The target is an SRCR domain-containing protein from Capitella teleta.

Target sequence: MGGYVKVYYQGSYHTVCDDDWDDNDARVVCRNLGFSDGVAVCCAAYGSGYEAILLDNVRCTGSEANLAHCAHNGVYNENCSHSEDAGVLCY

Starting nanobody (VHH), numbered sequentially along the chain: QVKLQESGGGLVQPGGSLRLSCASSVPVSDLVFVGWYRQAPGKQRELVAGIVFNGVLLYADSVKGRFTISRDDAKNTVFLQMNSLTTEDTAVYYCNALKRIGKANRPYWGQGTQVTVSS

The predicted pose of the binder on its target:
Amino acid sequence: MGGYVKVYYQGSYHTVCDDDWDDNDARVVCRNLGFSDGVAVCCAAYGSGYEAILLDNVRCTGSEANLAHCAHNGVYNENCSHSEDAGVLCY
Amino acid sequence: QVKLQESGGGLVQPGGSLRLSCASSVPVSDLVFVGWYRQAPGKQRELVAGIVFNGVLLYADSVKGRFTISRDDAKNTVFLQMNSLTTEDTAVYYCNALKRIGKANRPYWGQGTQVTVSS
């Protein structure tokens, strides 16, 4: 399964910037969706959203229950465009 | 920089077969993922089949049992054997690869090859 990442926050979905987006981050997303593992994808390769960009520089260890528990630069603290939307390939 | 060149598309009758090829400018073993996506008119691009770096094979539910992905490492080529084709399989088929550069997996796409299943 592949696509861009959406995160629910304060009543709406948001996207995530691909700065520092790596396989540990993808694993958290994919396991939360019920997959065994995942690989990170940059550059809106599997699509981009229209939603506001919520997170930048997400730094998961890979064992968190969901993205909300991962370190990041704070909500809406980003300098990105949707050409930089983070994605995953889950397997 | 990965260059991907698809071939093997065309027009085929329902129940027929086609074999798609994707030639890569780099060894397939250098790729985190290589596979096939397709896009029908008015639809989103969707995964059809792929090979993950650890050997895991992925197939869309709609193609399981009919399509087979394989690779020839000596030729840097990935194949998609498509059997028992239906009109629902009509789409442009794109080869996709992910190559690790630093911490990131960068995507590369071919130009696409048209598959048309029609009486």

All structures and binding outcomes described here come from computation, not from experiment.

## Round 1: V52→I/L98→G

The binder's V52, in CDR2, rests against target Y91, and its L98, in CDR3, against target V41. Swapping both is predicted to destabilize the complex severely. No reliable binding mode emerges, though loss of the leucine side chain seems a likelier cause than the modest enlargement at position 52.

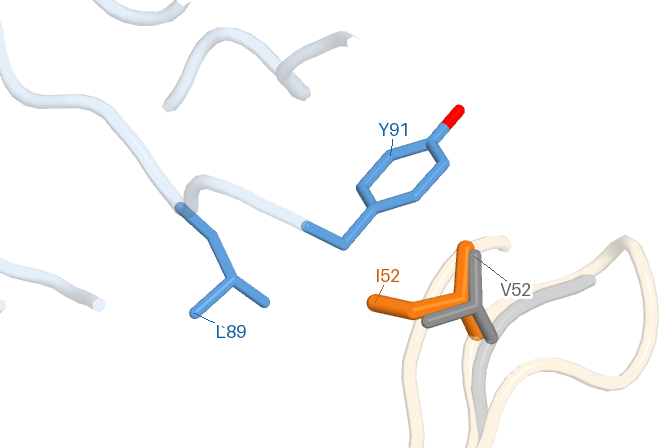
V52→I near target L89 and Y91, with the old side chain in gray, the new one in orange and target residues in blue. These views use one predicted model apiece and draw its polar contacts as dashes; the text follows the consensus of the predictions, so the two can differ.

## Round 2: L98→I

Binder L98, which contacts target V41, becomes its isomer isoleucine. Predicted affinity is lower than for the starting design. I98 only grazes target V39, V41, Y46 and L89, and binder R100 loses its salt bridge to target D23. Branching closer to the backbone may fit this hydrophobic patch less well.

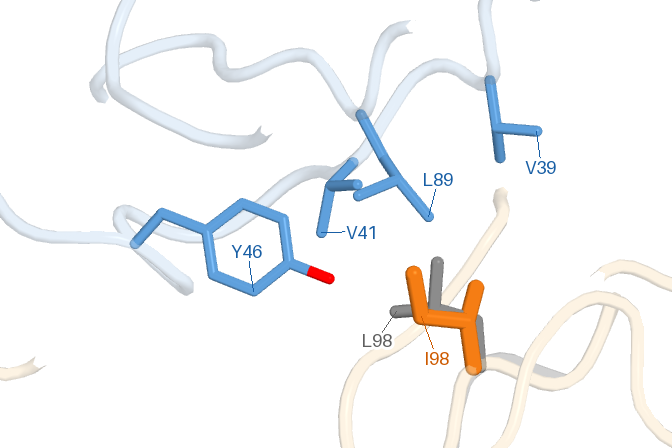
L98→I with target V39, V41, Y46 and L89.

## Round 3: R106→K

Lysine replaces the CDR3 arginine that lies against target C42. Predicted binding is essentially unchanged, and the swap is not kept. K106 makes the same contact, suggesting that either long, flexible side chain serves here.

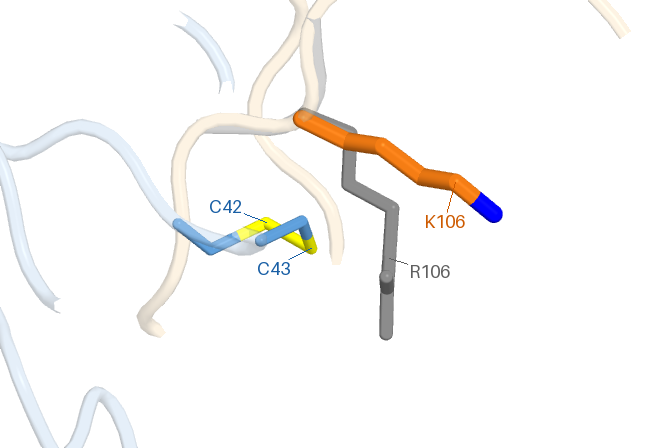
R106→K beside target C42 and C43.

## Round 4: F33→Q/N54→A

In the binder, F33 of CDR1 contacts target L89, while N54 of CDR2 only brushes target Y91. The predicted effect is strongly negative. The nanobody cannot be placed with confidence. Trading an aromatic ring for a polar amide beside a leucine may be responsible, but neither swap is tested alone.

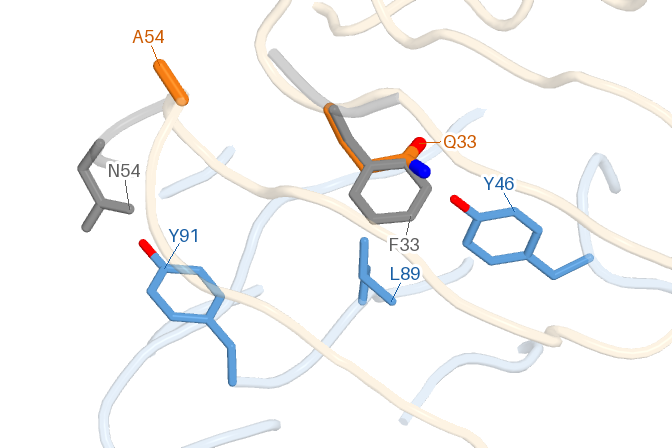
F33→Q/N54→A with target Y46, L89 and Y91.

## Round 5: V52→Y

Binder V52, a small neighbor of target Y91, becomes tyrosine. This is predicted to diminish binding. Y52 contacts target L89 and Y91 and hydrogen-bonds to the C90 backbone, but binder L58 loses its contact with Y91. The ring may gain its contacts at the expense of neighboring packing.

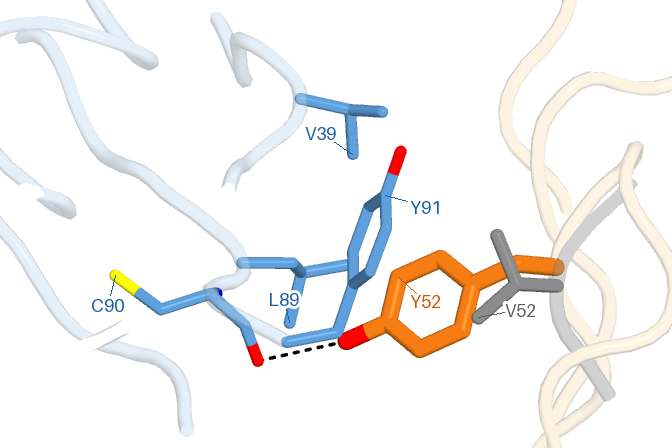
V52→Y among target V39, L89, C90 and Y91.

## Round 6: N54→W/N96→L/L98→D

Binder N54 skims target Y91, while in CDR3, N96 hydrogen-bonds to target Y46 and L98 meets target V41. Predicted affinity is far lower with these swaps, and no dependable arrangement of the complex results. Leucine cannot supply the side-chain hydrogen bond, and aspartate would put a charge against a hydrophobic surface; either could contribute.

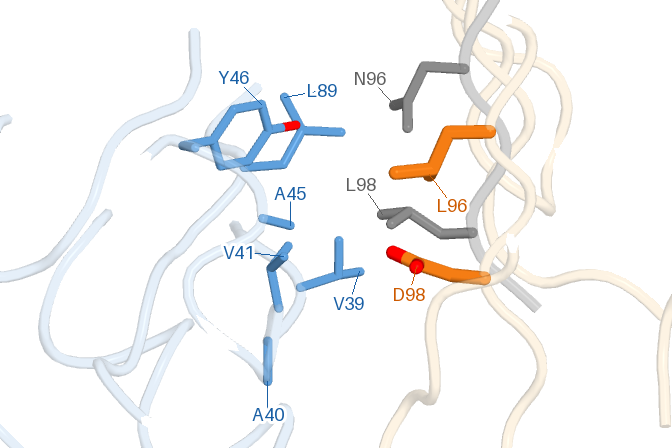
N96→L/L98→D with target V39, A40, V41, A45, Y46 and L89.

## Round 7: L98→N/N105→L

Two CDR3 residues exchange identities: L98, which contacts target V41, and N105, which hydrogen-bonds to target D23 and the A40 backbone. The exchange is predicted to destabilize the complex greatly. The new contacts are too uncertain to describe, but each site plausibly receives the opposite polarity to the one it prefers.

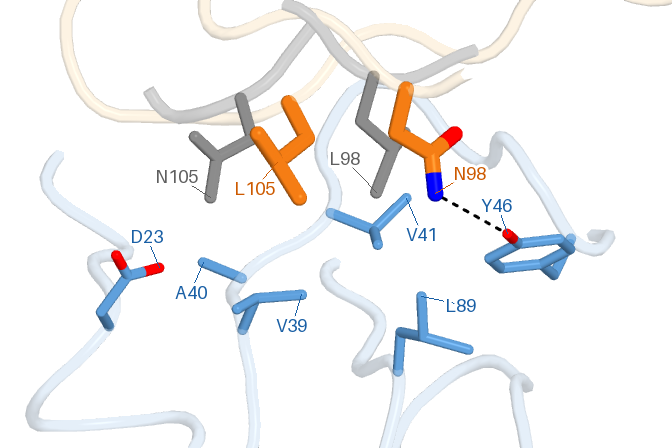
L98→N/N105→L with target D23, V39, A40, V41, Y46 and L89.

## Round 8: N96→F/R100→N/N105→L

These binder residues all make polar contacts: N96 with target Y46, R100 with target D23, and N105 with target D23 and A40. Replacing them is predicted to diminish binding sharply. The model settles on no clear orientation, perhaps because hydrogen-bonding groups and a salt-bridging charge disappear together.

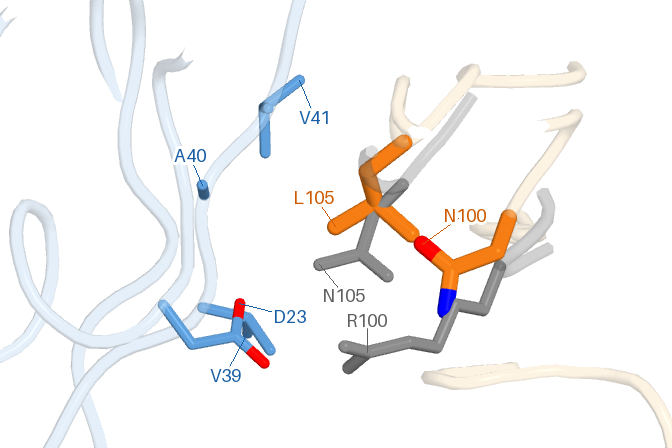
R100→N/N105→L near target D23, V39, A40 and V41.

## Round 9: L58→F/R100→Q/R106→W

Binder L58, in CDR2, contacts target L89 and Y91; binder R100 pairs with target D23, and binder R106 lies against target C42. The combined predicted effect is heavily negative, leaving no trustworthy geometry. Removing positive charge near an acidic patch or adding bulky rings could account for it.

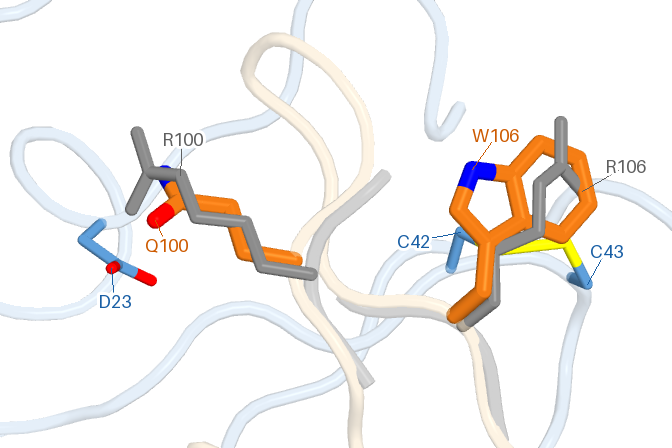
R100→Q/R106→W with target D23, C42 and C43.

## Round 10: N54→Y/N105→Y

Tyrosines replace binder N54, at the fringe of target Y91, and binder N105, the hydrogen-bond partner of target D23 and A40. Predicted affinity is much lower. The binder's placement is unresolved, so crowding by a large ring at position 105 is only a possible explanation.

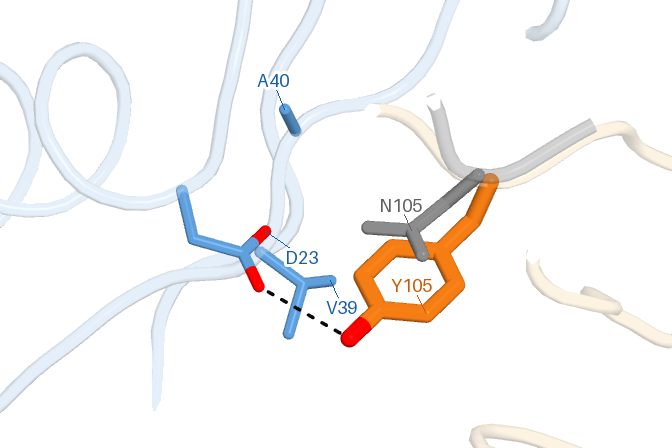
N105→Y beside target D23, V39 and A40.

## Round 11: V56→M/N105→K

Binder V56, in CDR2, touches target Y91, and binder N105 bonds to target D23 and A40. Together the swaps are predicted to diminish binding.

M56 retains its contact. K105 forms a salt bridge with target D23, leans on V39 and makes backbone hydrogen bonds with A40 and C42. Binder K103 also engages target D20 and D22, and binder A104 bonds to the backbone of target W21. These added contacts do not explain the decline.

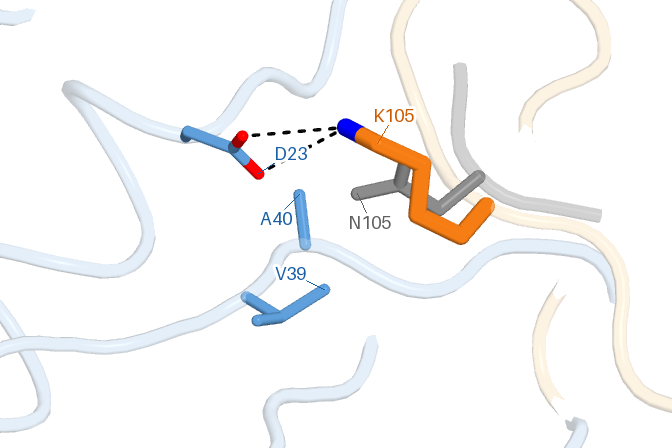
N105→K with target D23, V39 and A40.

## Round 12: N96→H/K103→F/P107→D

Within CDR3, N96 bonds to target Y46, K103 lightly touches target W21 and D22, and P107 sits against target A45. The predicted effect is negative. H96 still bonds to Y46, F103 grazes D22 and D107 stays against A45, but the binder's framework residue W109 loses contact with Y46. That loss may contribute.

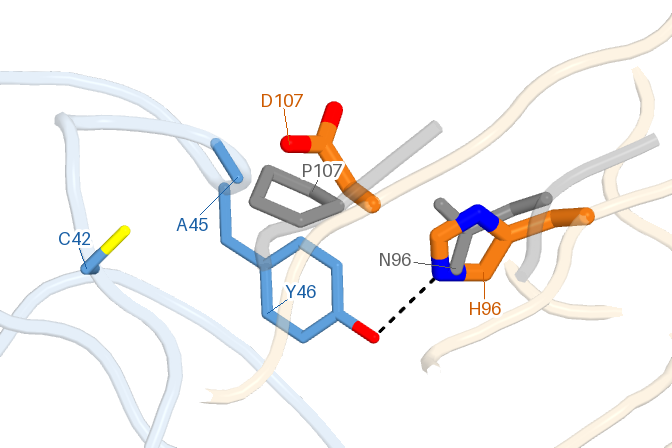
N96→H/P107→D with target C42, A45 and Y46.

## Round 13: K103→H

Histidine replaces binder K103, which has only marginal contact with target W21 and D22. Predicted affinity stays about level. H103 is equally peripheral, which probably explains the indifference. The starting sequence remains the best design so far.

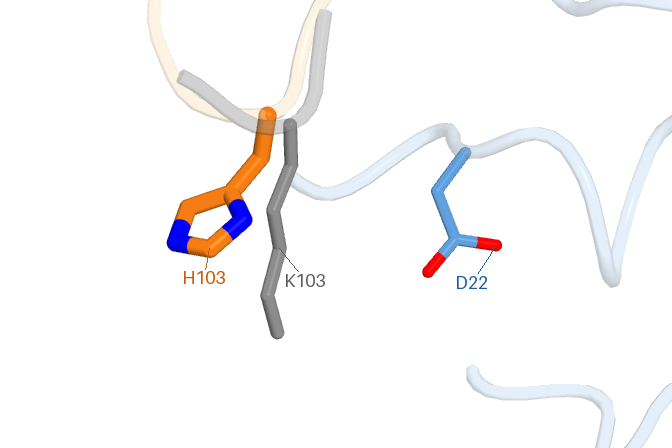
K103→H near target D22.

## Round 14: V32→K/N105→S

Binder V32, in CDR1, contacts target V39, and binder N105 bonds to target D23 and the A40 backbone. This pair is predicted to stabilize the complex and is carried forward in the best design so far.

K32 keeps the V39 contact and adds a salt bridge to D23, while S105 pairs backbone to backbone with target A40 and C42. Binder K103 gains a salt bridge to target D20, and binder L98 reaches target L89, although binder Y37 and N96 lose their hold on target Y46. Lysine may take over at D23 while the small serine lets CDR3 settle along the target strand, but their contributions cannot be separated.

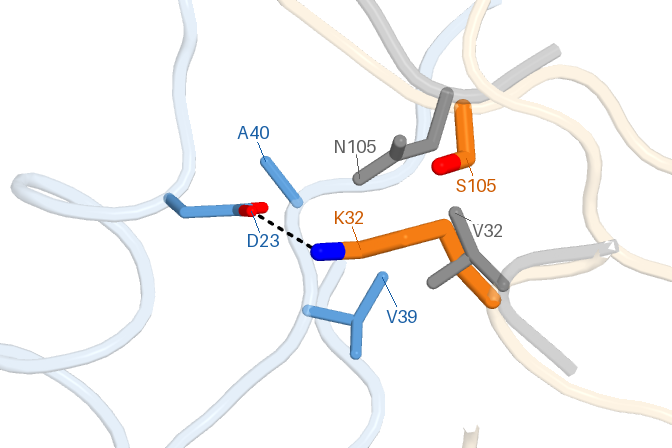
V32→K/N105→S with target D23, V39 and A40.

## Round 15: F33→Y/V52→F/R106→T

In the updated binder, F33 contacts target L89, V52 contacts target Y91, and R106 lies along target C42 and C43. The predicted effect is roughly neutral, and the swaps are not retained.

Y33 keeps its contact, F52 spans target V39, L89 and Y91, and T106 scarcely reaches C42. Binder N96 and A104 gain hydrogen bonds to target Y46 and W21, respectively. Gains and losses may cancel.

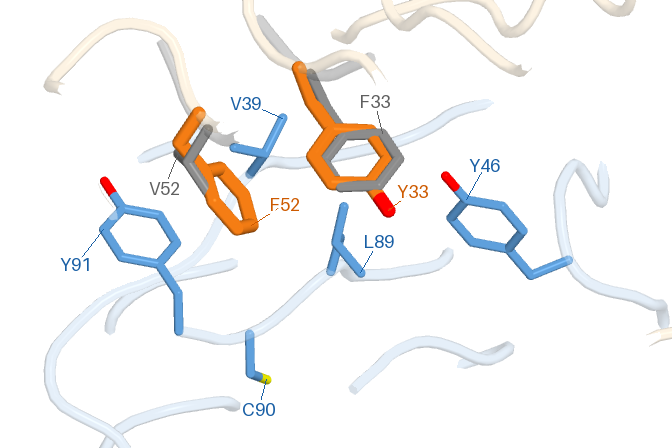
F33→Y/V52→F with target V39, Y46, L89, C90 and Y91.

## Round 16: F53→L/L98→F/K103→Y

Binder F53 brushes target V39 and Y91, binder L98 contacts target V41 and L89, and binder K103 pairs with target D20. Relative to the best design so far, predicted affinity is lower.

L53 makes no lasting contact, F98 additionally reaches target Y46, and Y103 lies against target D20 and D22 without a salt bridge. Binder N54 gains a hydrogen bond to Y91, while binder R106 leaves target C42. The lost charge pairing may outweigh the extra aromatic contact.

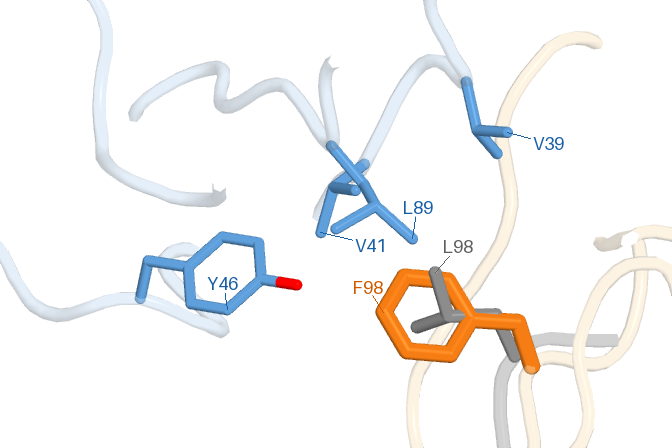
L98→F among target V39, V41, Y46 and L89.

## Round 17: F33→V/L98→G

Both swaps shrink binder residues that contact target L89, with L98 also covering target V41. They are predicted to diminish binding drastically.

V33 touches target V39 and L89, but G98 has no stable contact and binder K32 slips off V39. New contacts from binder N54 to target Y91 and binder K103 to target D22 do not compensate. As in round 1, glycine probably leaves a gap over the hydrophobic patch.

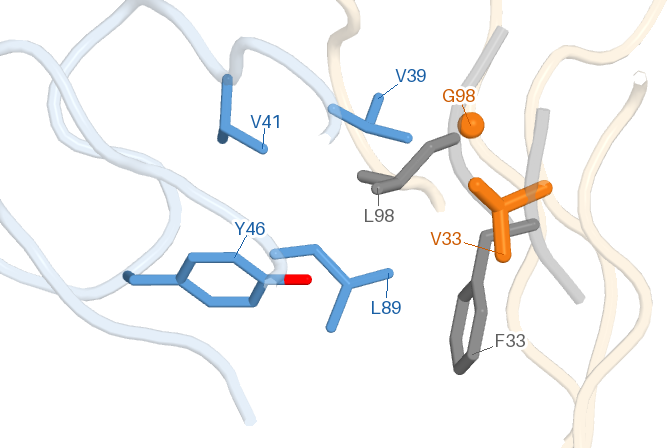
F33→V/L98→G with target V39, V41, Y46 and L89.

## Round 18: V52→F/R106→T/P107→A

Binder V52 meets target Y91, binder R106 meets target C42 and C43, and binder P107 meets target A45. The set is predicted to boost binding and joins the best design so far.

F52 covers target V39, L89 and Y91, whereas T106 and A107 only skim the target loop around A45. Target Y46 regains hydrogen bonds from binder Y37 and N96 and picks up contact with binder L98. Round 15 shares two of these swaps, so the difference may lie in replacing the rigid proline, in keeping F33, or in both.

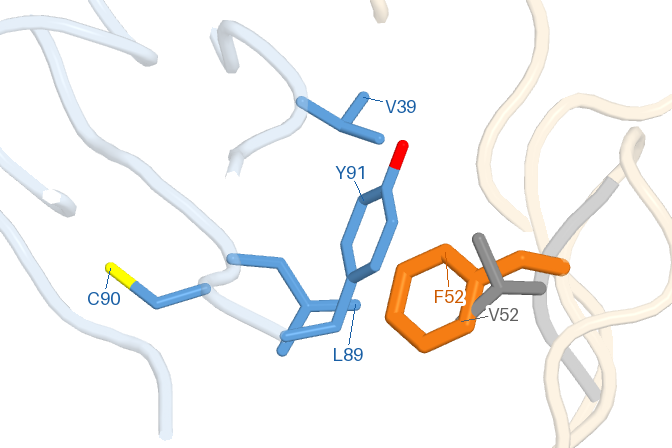
V52→F with target V39, L89, C90 and Y91.

## Round 19: F52→V

Binder F52, spread across target V39, L89 and Y91, returns to valine. Predicted affinity is higher, and the reversion is kept. V52 contacts only Y91, but binder L58 recovers its contact with that tyrosine, and binder W109 rests against target Y46. As in round 5, a ring at position 52 appears to disturb neighboring packing, which suggests that the gain in round 18 comes from R106→T/P107→A.

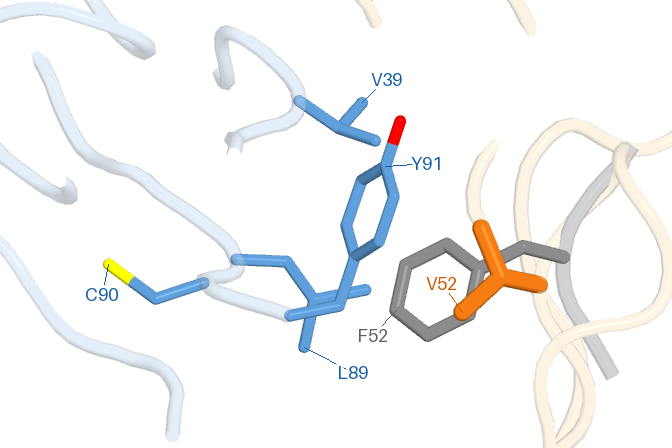
F52→V with target V39, L89, C90 and Y91.

## The resulting design and what the target favors

The best design overall carries V32→K/N105→S/R106→T/P107→A. Its predicted affinity is far higher than that of the starting nanobody, and its interface is modelled with confidence.

Final sequence: QVKLQESGGGLVQPGGSLRLSCASSVPVSDLKFVGWYRQAPGKQRELVAGIVFNGVLLYADSVKGRFTISRDDAKNTVFLQMNSLTTEDTAVYYCNALKRIGKASTAYWGQGTQVTVSS

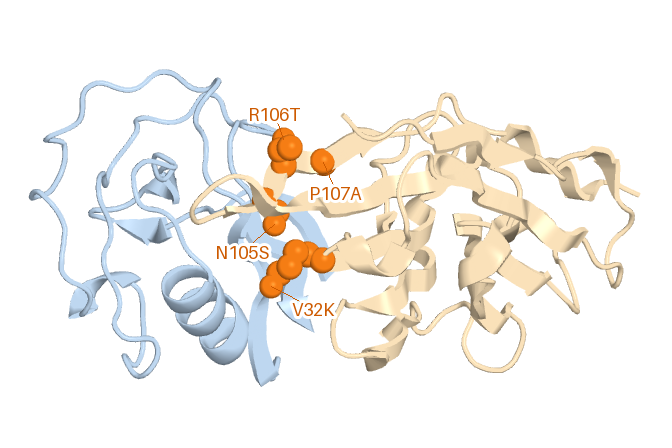
The whole final complex, with the target in pale blue, the binder in pale orange and side chains that differ from the start as orange spheres.

The predictions favor closely fitted hydrophobic side chains over the target's strands: binder L98 on target V41 and L89, binder F33 on L89, and binder V52, V56 and L58 around target Y91. Target Y46 takes hydrogen bonds from binder Y37 and N96, with binder L98, A107 and W109 providing nonpolar contact.

At the acidic patch they favor positive charge, with binder K32 and R100 pairing with target D23 and binder K103 with target D20. Compact residues at binder positions 105 to 107 are preferred in combination, probably because they let the CDR3 backbone bond to target A40 and C42 while target Y46 stays engaged.

The clearest things to avoid, each shown by a single swap, are an aromatic ring at binder position 52 and isoleucine in place of L98. Every other replacement of L98 also accompanies weaker predicted binding, as do loss of the ring at 33, loss of the charge at 100, and leucine, tyrosine or lysine at 105, although these appear only alongside other swaps. Overall, the predictions favor side chains that fit with their neighbors over those that simply touch more of the target.